# A minibinder against Cupin

The target is Cupin from Pseudomonadota, or possibly one domain of it.

Target sequence: MRVEHLILGPNDWVPNNPLIAIRIYHGVRLANGAAPDAAAFERLFAAHGWPPDWRGGVYDYHHYHSSAHETLGVYAGTARLVLGGPGGTEVTLAAGDALLLPAGTGHCCIHADAGFRVAAAYPSGQHWDVLRDAPDADALARIRNLPGPQNDPVTGRPF

Starting binder sequence: NILYTAVVDEDKDPELVAAVDEFFRVARHLALKGVKEVNLFMKLFGEAMERFNKSKDKEKELKKFEKVLNKAIKKYESVQ

All structures and binding effects described here are computed predictions, and none is an experimental measurement.

## Helix contacts and the paired strand

With D21H, the binder is predicted to hold the target less firmly than the starting design, which serves as the reference until a mutant outperforms it. D21, in the binder's first helix, forms a salt bridge with target R157. Histidine rests against target H5 and R157 but is mostly neutral, and its packing apparently cannot replace the charge pair.

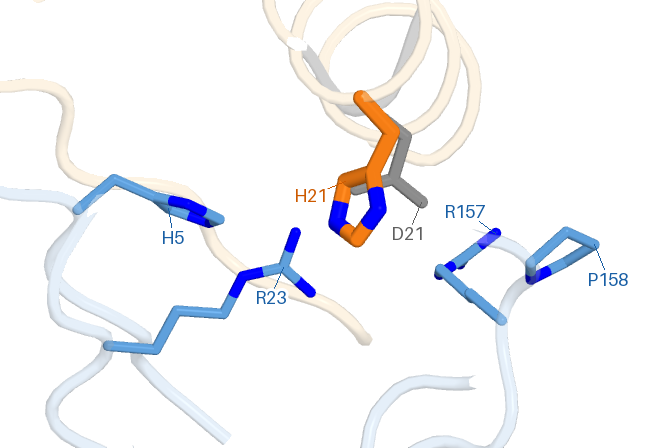
Binder mutation D21H with target H5, R23, R157 and P158, showing the old side chain in gray, the new one in orange and target residues in blue. Here and below, any dashes link polar atoms that lie close in one sampled model; only those that persist from model to model count as bonds in the text.

For L3V with R28Y, computed binding to the target is lower. In the binder's strand, valine keeps the backbone hydrogen bond to target I7 but no longer reaches target G9. On the helix, tyrosine preserves packing against target L19 and I20, while its hydrogen bond goes to the backbone of target G148 instead of L146. Binder E10 and D11 also lose contacts, and either mutation could be responsible.

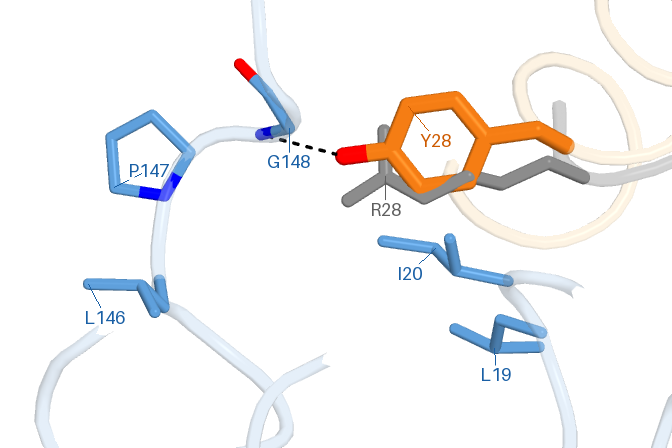
Binder mutation R28Y with target L19, I20, L146, P147 and G148.

Against the target, the E10M mutant is predicted to perform worse than the reference. Binder E10, in the loop after the strand, bonds to the backbone of target M1, touches target V3 and forms a salt bridge with target R157. Methionine adds packing against target M1 and T155 but gives up the bridge, suggesting that charge matters more here than nonpolar surface.

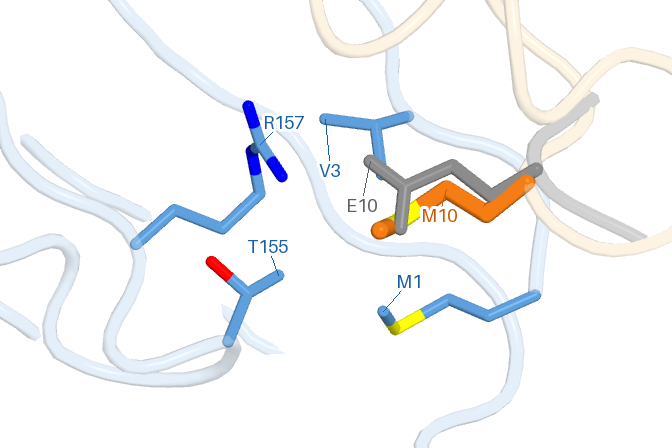
Binder mutation E10M with target M1, V3, T155 and R157.

Under L3V and L32I, the modelled affinity moves sharply downward. Binder L3 lies across target I7, L8 and G9, whereas valine here reaches only I7. Isoleucine at binder position 32 leaves target L19, and binder R28 loses its hydrogen bond to target L146. Branching close to the backbone may deny both residues the reach of leucine, though their effects cannot be separated.

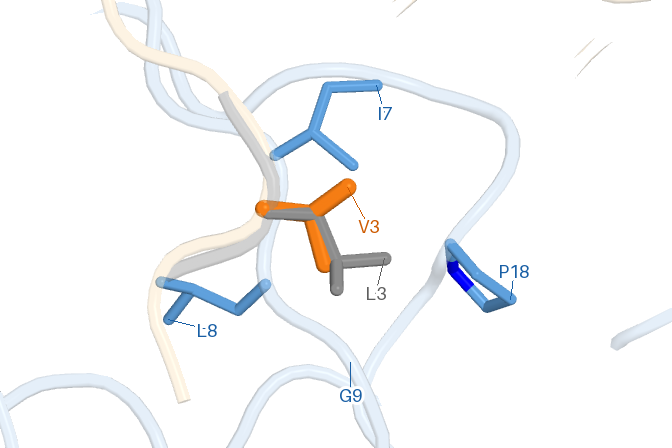
Binder mutation L3V with target I7, L8, G9 and P18.

If A6L is made, the binder is expected to bind the target far worse. Leucine retains alanine's backbone hydrogen bond to target H5, but binder T5 loses its own bond to that residue, and binder F24 parts from target H5 and A21. The larger side chain probably disturbs how the strand and helix sit together.

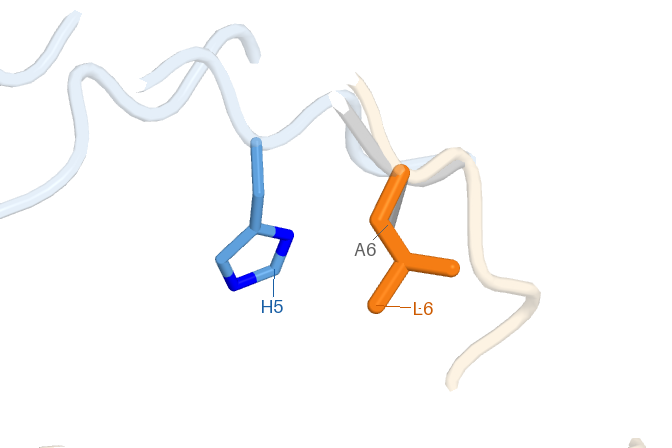
Binder mutation A6L with target H5.

## The helix face and the ends of the strand

The predicted grip of the R28Q and M42L mutant is looser than that of the reference. Glutamine still touches target L19 but lacks arginine's contacts with target I20 and L146. In the binder's second helix, leucine only grazes target I7, against which methionine packs. Shorter reach at either position could account for the decline.

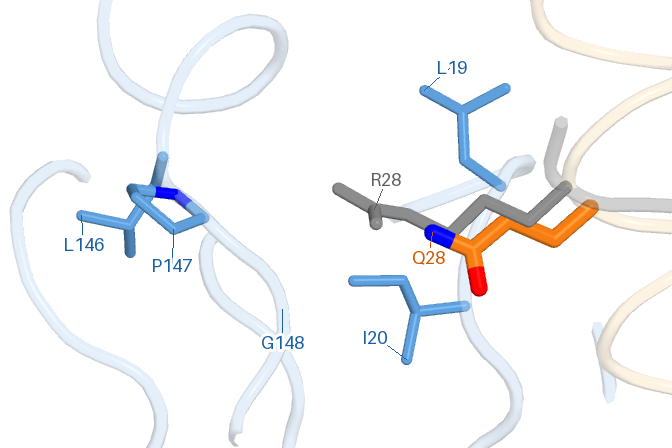
Binder mutation R28Q with target L19, I20, L146, P147 and G148.

With L3V and D11I, the binder is predicted to hold the target much less firmly. In the reference, binder L3 covers target I7 through G9, and binder D11 hydrogen bonds to the backbone of target M1. The mutant cannot be placed reliably on the target, so a loosening of both ends of the strand is only a conjecture.

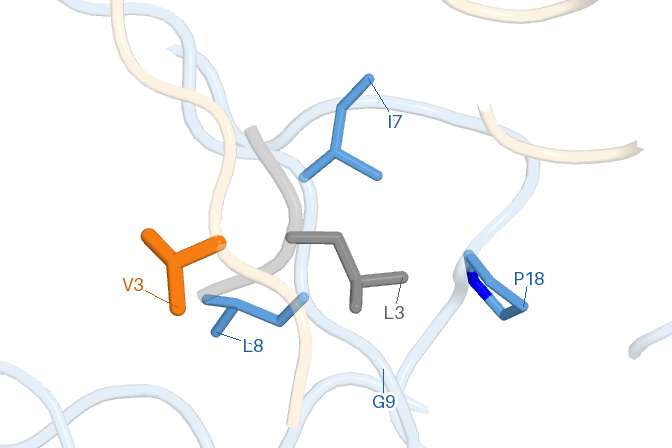
Binder mutation L3V beside target I7, L8, G9 and P18.

For R25G, computed binding is far lower. Binder R25 leans on the ring of target F159, while glycine makes no lasting contact with the target. Glycine also tends to destabilize helices, so the cost may combine lost packing with a less stable scaffold.

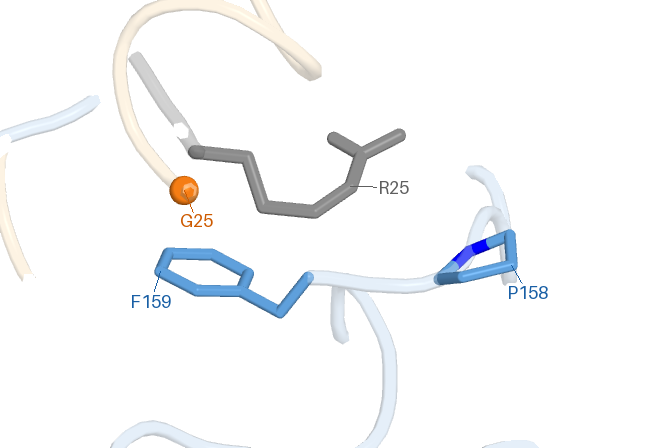
Binder mutation R25G with target P158 and F159.

Against the target, the R28L mutant is expected to perform worse than the reference. Leucine maintains the packing against target L19 and I20, but its side chain cannot hydrogen bond to the backbone of target L146. The site seems to suit arginine's combination of a long aliphatic stem and a polar tip.

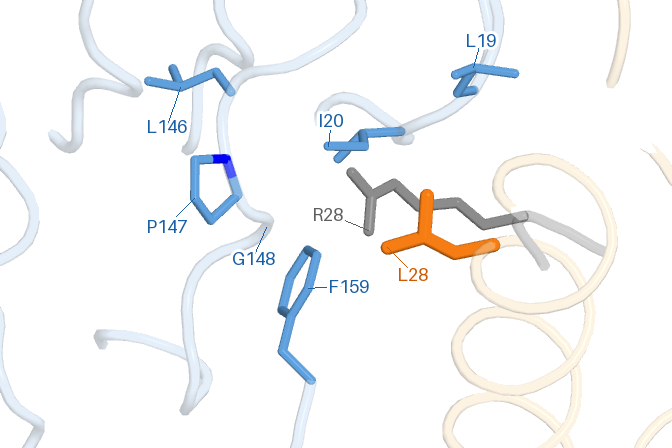
Binder mutation R28L with target L19, I20, L146, P147, G148 and F159.

## The rim of the interface and the binder's loops

Under H29E and F65V, the predicted affinity moves upward, and this mutant becomes the reference. Neither binder position, in the first and third helices respectively, touches the target consistently before or after. Binder L3 gains contact with target P18, while binder R28 loses its bond to target L146, which is therefore probably dispensable in this setting. The contacts do not explain the gain, which may arise from the binder's internal packing or overall charge.

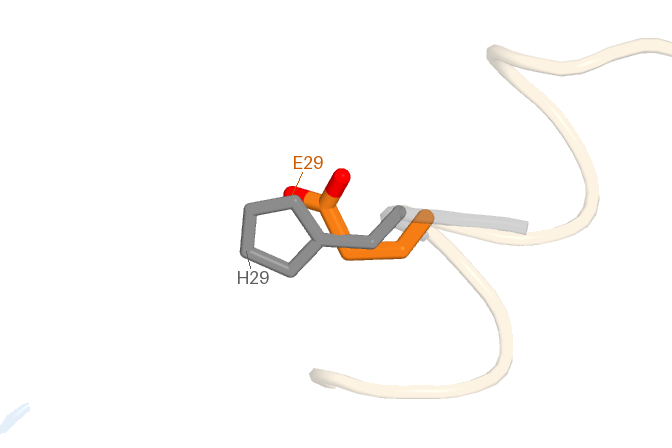
Binder mutation H29E, with no target residue near enough to be drawn.

If N1S and D21E are made, the binder is expected to bind about equally well, and neither mutation is carried forward. Serine keeps the hydrogen bond to target G9, which needs only backbone atoms. Glutamate keeps the salt bridge to target R157 and adds another to target R23, while binder Y4 stops packing against target I7. Set beside D21H, this suggests that position 21 depends more on negative charge than on length.

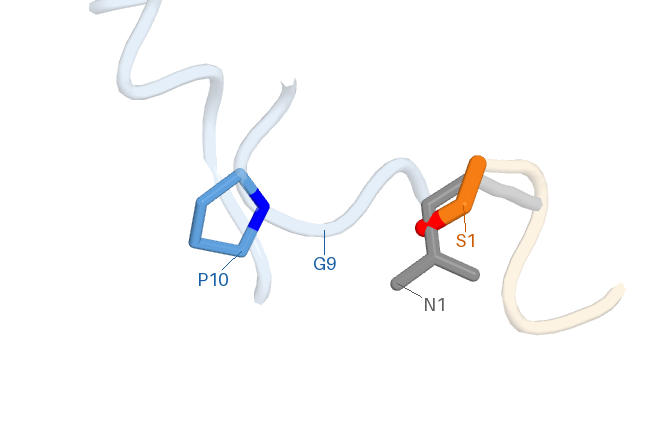
Binder mutation N1S with target G9 and P10.

The modelled grip of the E10L and D11E mutant is looser than that of the reference. Both binder positions keep their bonds to the backbone of target M1, and leucine still meets target V3, but its salt bridge to target R157 is gone. New contacts elsewhere, including a bridge from binder D21 to target R23, do not compensate. The parallel with E10M points to the lost charge, although D11E may contribute.

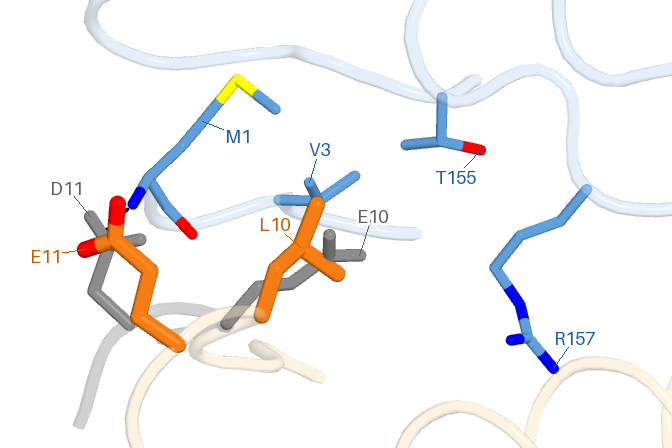
Binder mutations E10L and D11E with target M1, V3, T155 and R157.

## Along the target's first strand

With L3F and R28M, the binder is predicted to hold the target much less firmly. Phenylalanine touches target I7 and G9 but misses target L8 and P18, both of which leucine reaches. Methionine keeps target L19 and lets go of I20. Binder Y4 also loses its packing against target I7, and binder L32 its hydrogen bond to target R144, so the poorer fit appears to spread beyond the mutated sites.

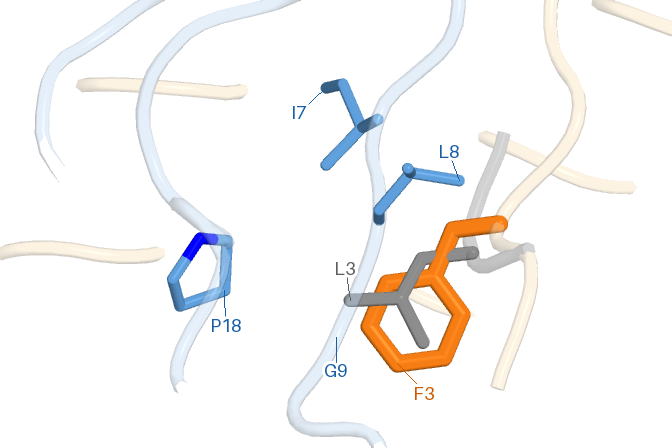
Binder mutation L3F with target I7, L8, G9 and P18.

For F24I, computed binding is higher, and the mutation joins H29E and F65V in the reference. Binder F24 lies against target H5, I7 and A21, whereas isoleucine touches only H5. The contacts alone do not account for the improvement. One possibility is that the aromatic ring is too bulky to sit comfortably between helix and target.

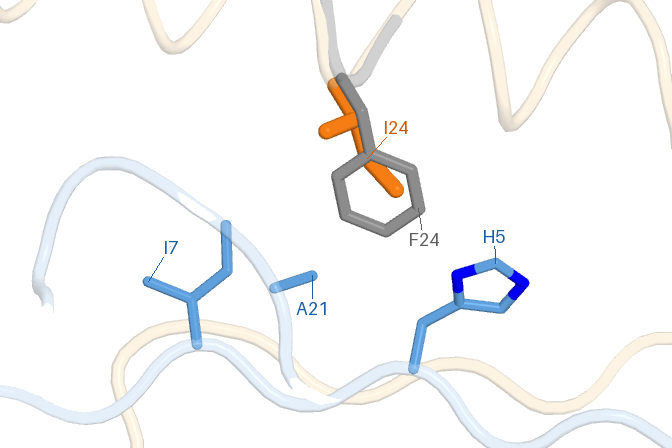
Binder mutation F24I with target H5, I7 and A21.

Against the target, the V8W and R28M mutant is predicted to perform on par with the reference, which stays unchanged. Tryptophan retains valine's backbone bond to target V3 and adds packing against target V3 and H5. Methionine only brushes target L19 and I20, where arginine packs steadily. A gain and a loss may cancel, or both mutations may matter little.

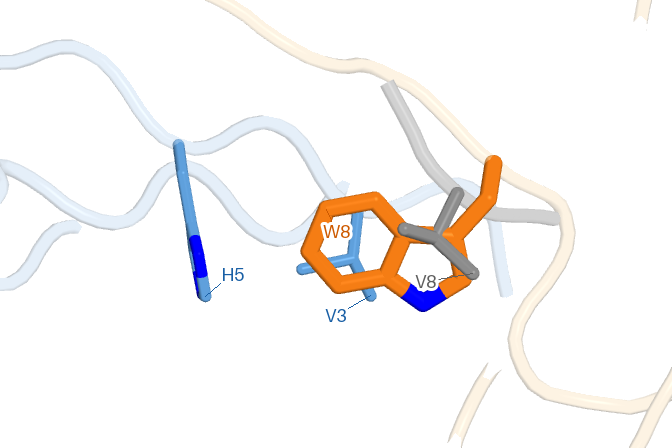
Binder mutation V8W with target V3 and H5.

Under L3G and E10D, the modelled affinity moves steeply downward. No dependable bound structure emerges, so only the old contacts offer guidance. Glycine removes the side chain that covers target I7, L8, G9 and P18. Aspartate keeps the negative charge but may be too short to reach target R157.

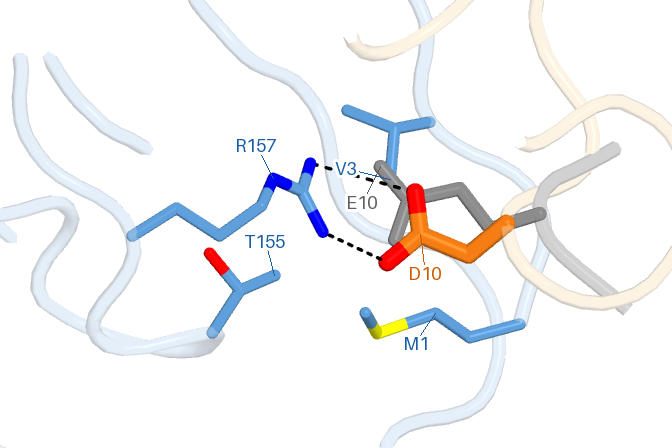
Binder mutation E10D with target M1, V3, T155 and R157.

If I24E and M49V are made, the binder is expected to bind the target better, and both mutations enter the reference. Like isoleucine, glutamate packs against target H5, but it also hydrogen bonds to that residue and forms a salt bridge with target R23. Binder L32 gains contacts with target R144, while binder V17 leaves target R157. The polar match at position 24 is a plausible cause, although M49V could act indirectly from the second helix, where neither residue contacts the target steadily.

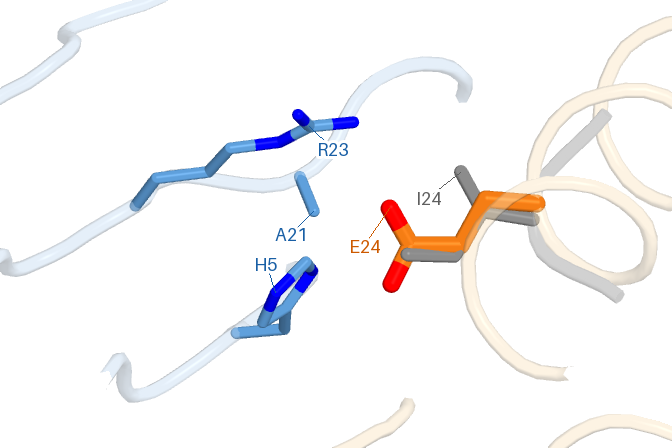
Binder mutation I24E with target H5, A21 and R23.

## The interface as a whole

The best design of the series carries F24E, H29E, M49V and F65V relative to the start. It is predicted to bind far better than the starting binder, and its interface is modelled with confidence.

Final binder sequence: NILYTAVVDEDKDPELVAAVDEFERVARELALKGVKEVNLFMKLFGEAVERFNKSKDKEKELKKVEKVLNKAIKKYESVQ

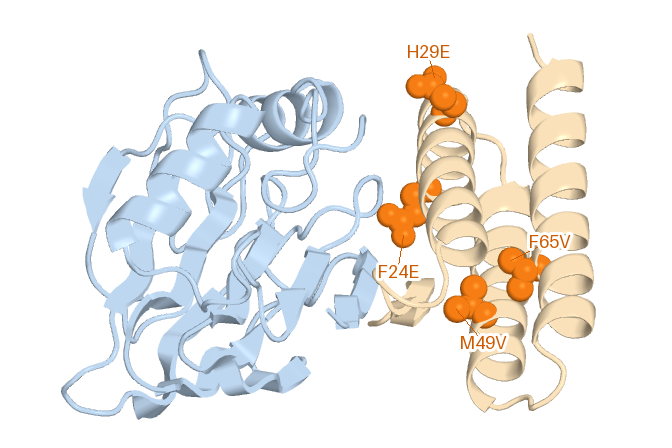
The final complex, with the target in pale blue, the binder in pale orange and side chains that differ from the start as orange spheres.

The predictions favor a binder whose strand, residues 3 to 8, pairs through its backbone with target V3, H5 and I7. Position 6 does much better with small alanine than with leucine. Leucine appears to suit position 3, where it spans target I7, L8, G9 and P18. Every mutant with valine, phenylalanine or glycine there fares worse, though each carries a second mutation.

Facing the target's arginines, the predictions favor acidic side chains: glutamate at binder position 10 and either acid at 21 for target R157, and glutamate at 24 for target R23 and H5. Further along the helix they favor long side chains, with binder R25 against target F159, binder R28 against target L19 and I20, and probably binder L32 against target L19 and R144. The changes to avoid are loss of negative charge at binder position 10 or 21, bulk at 6, a phenyl ring at 24, glycine at 25 and a shorter, purely nonpolar side chain such as leucine at 28.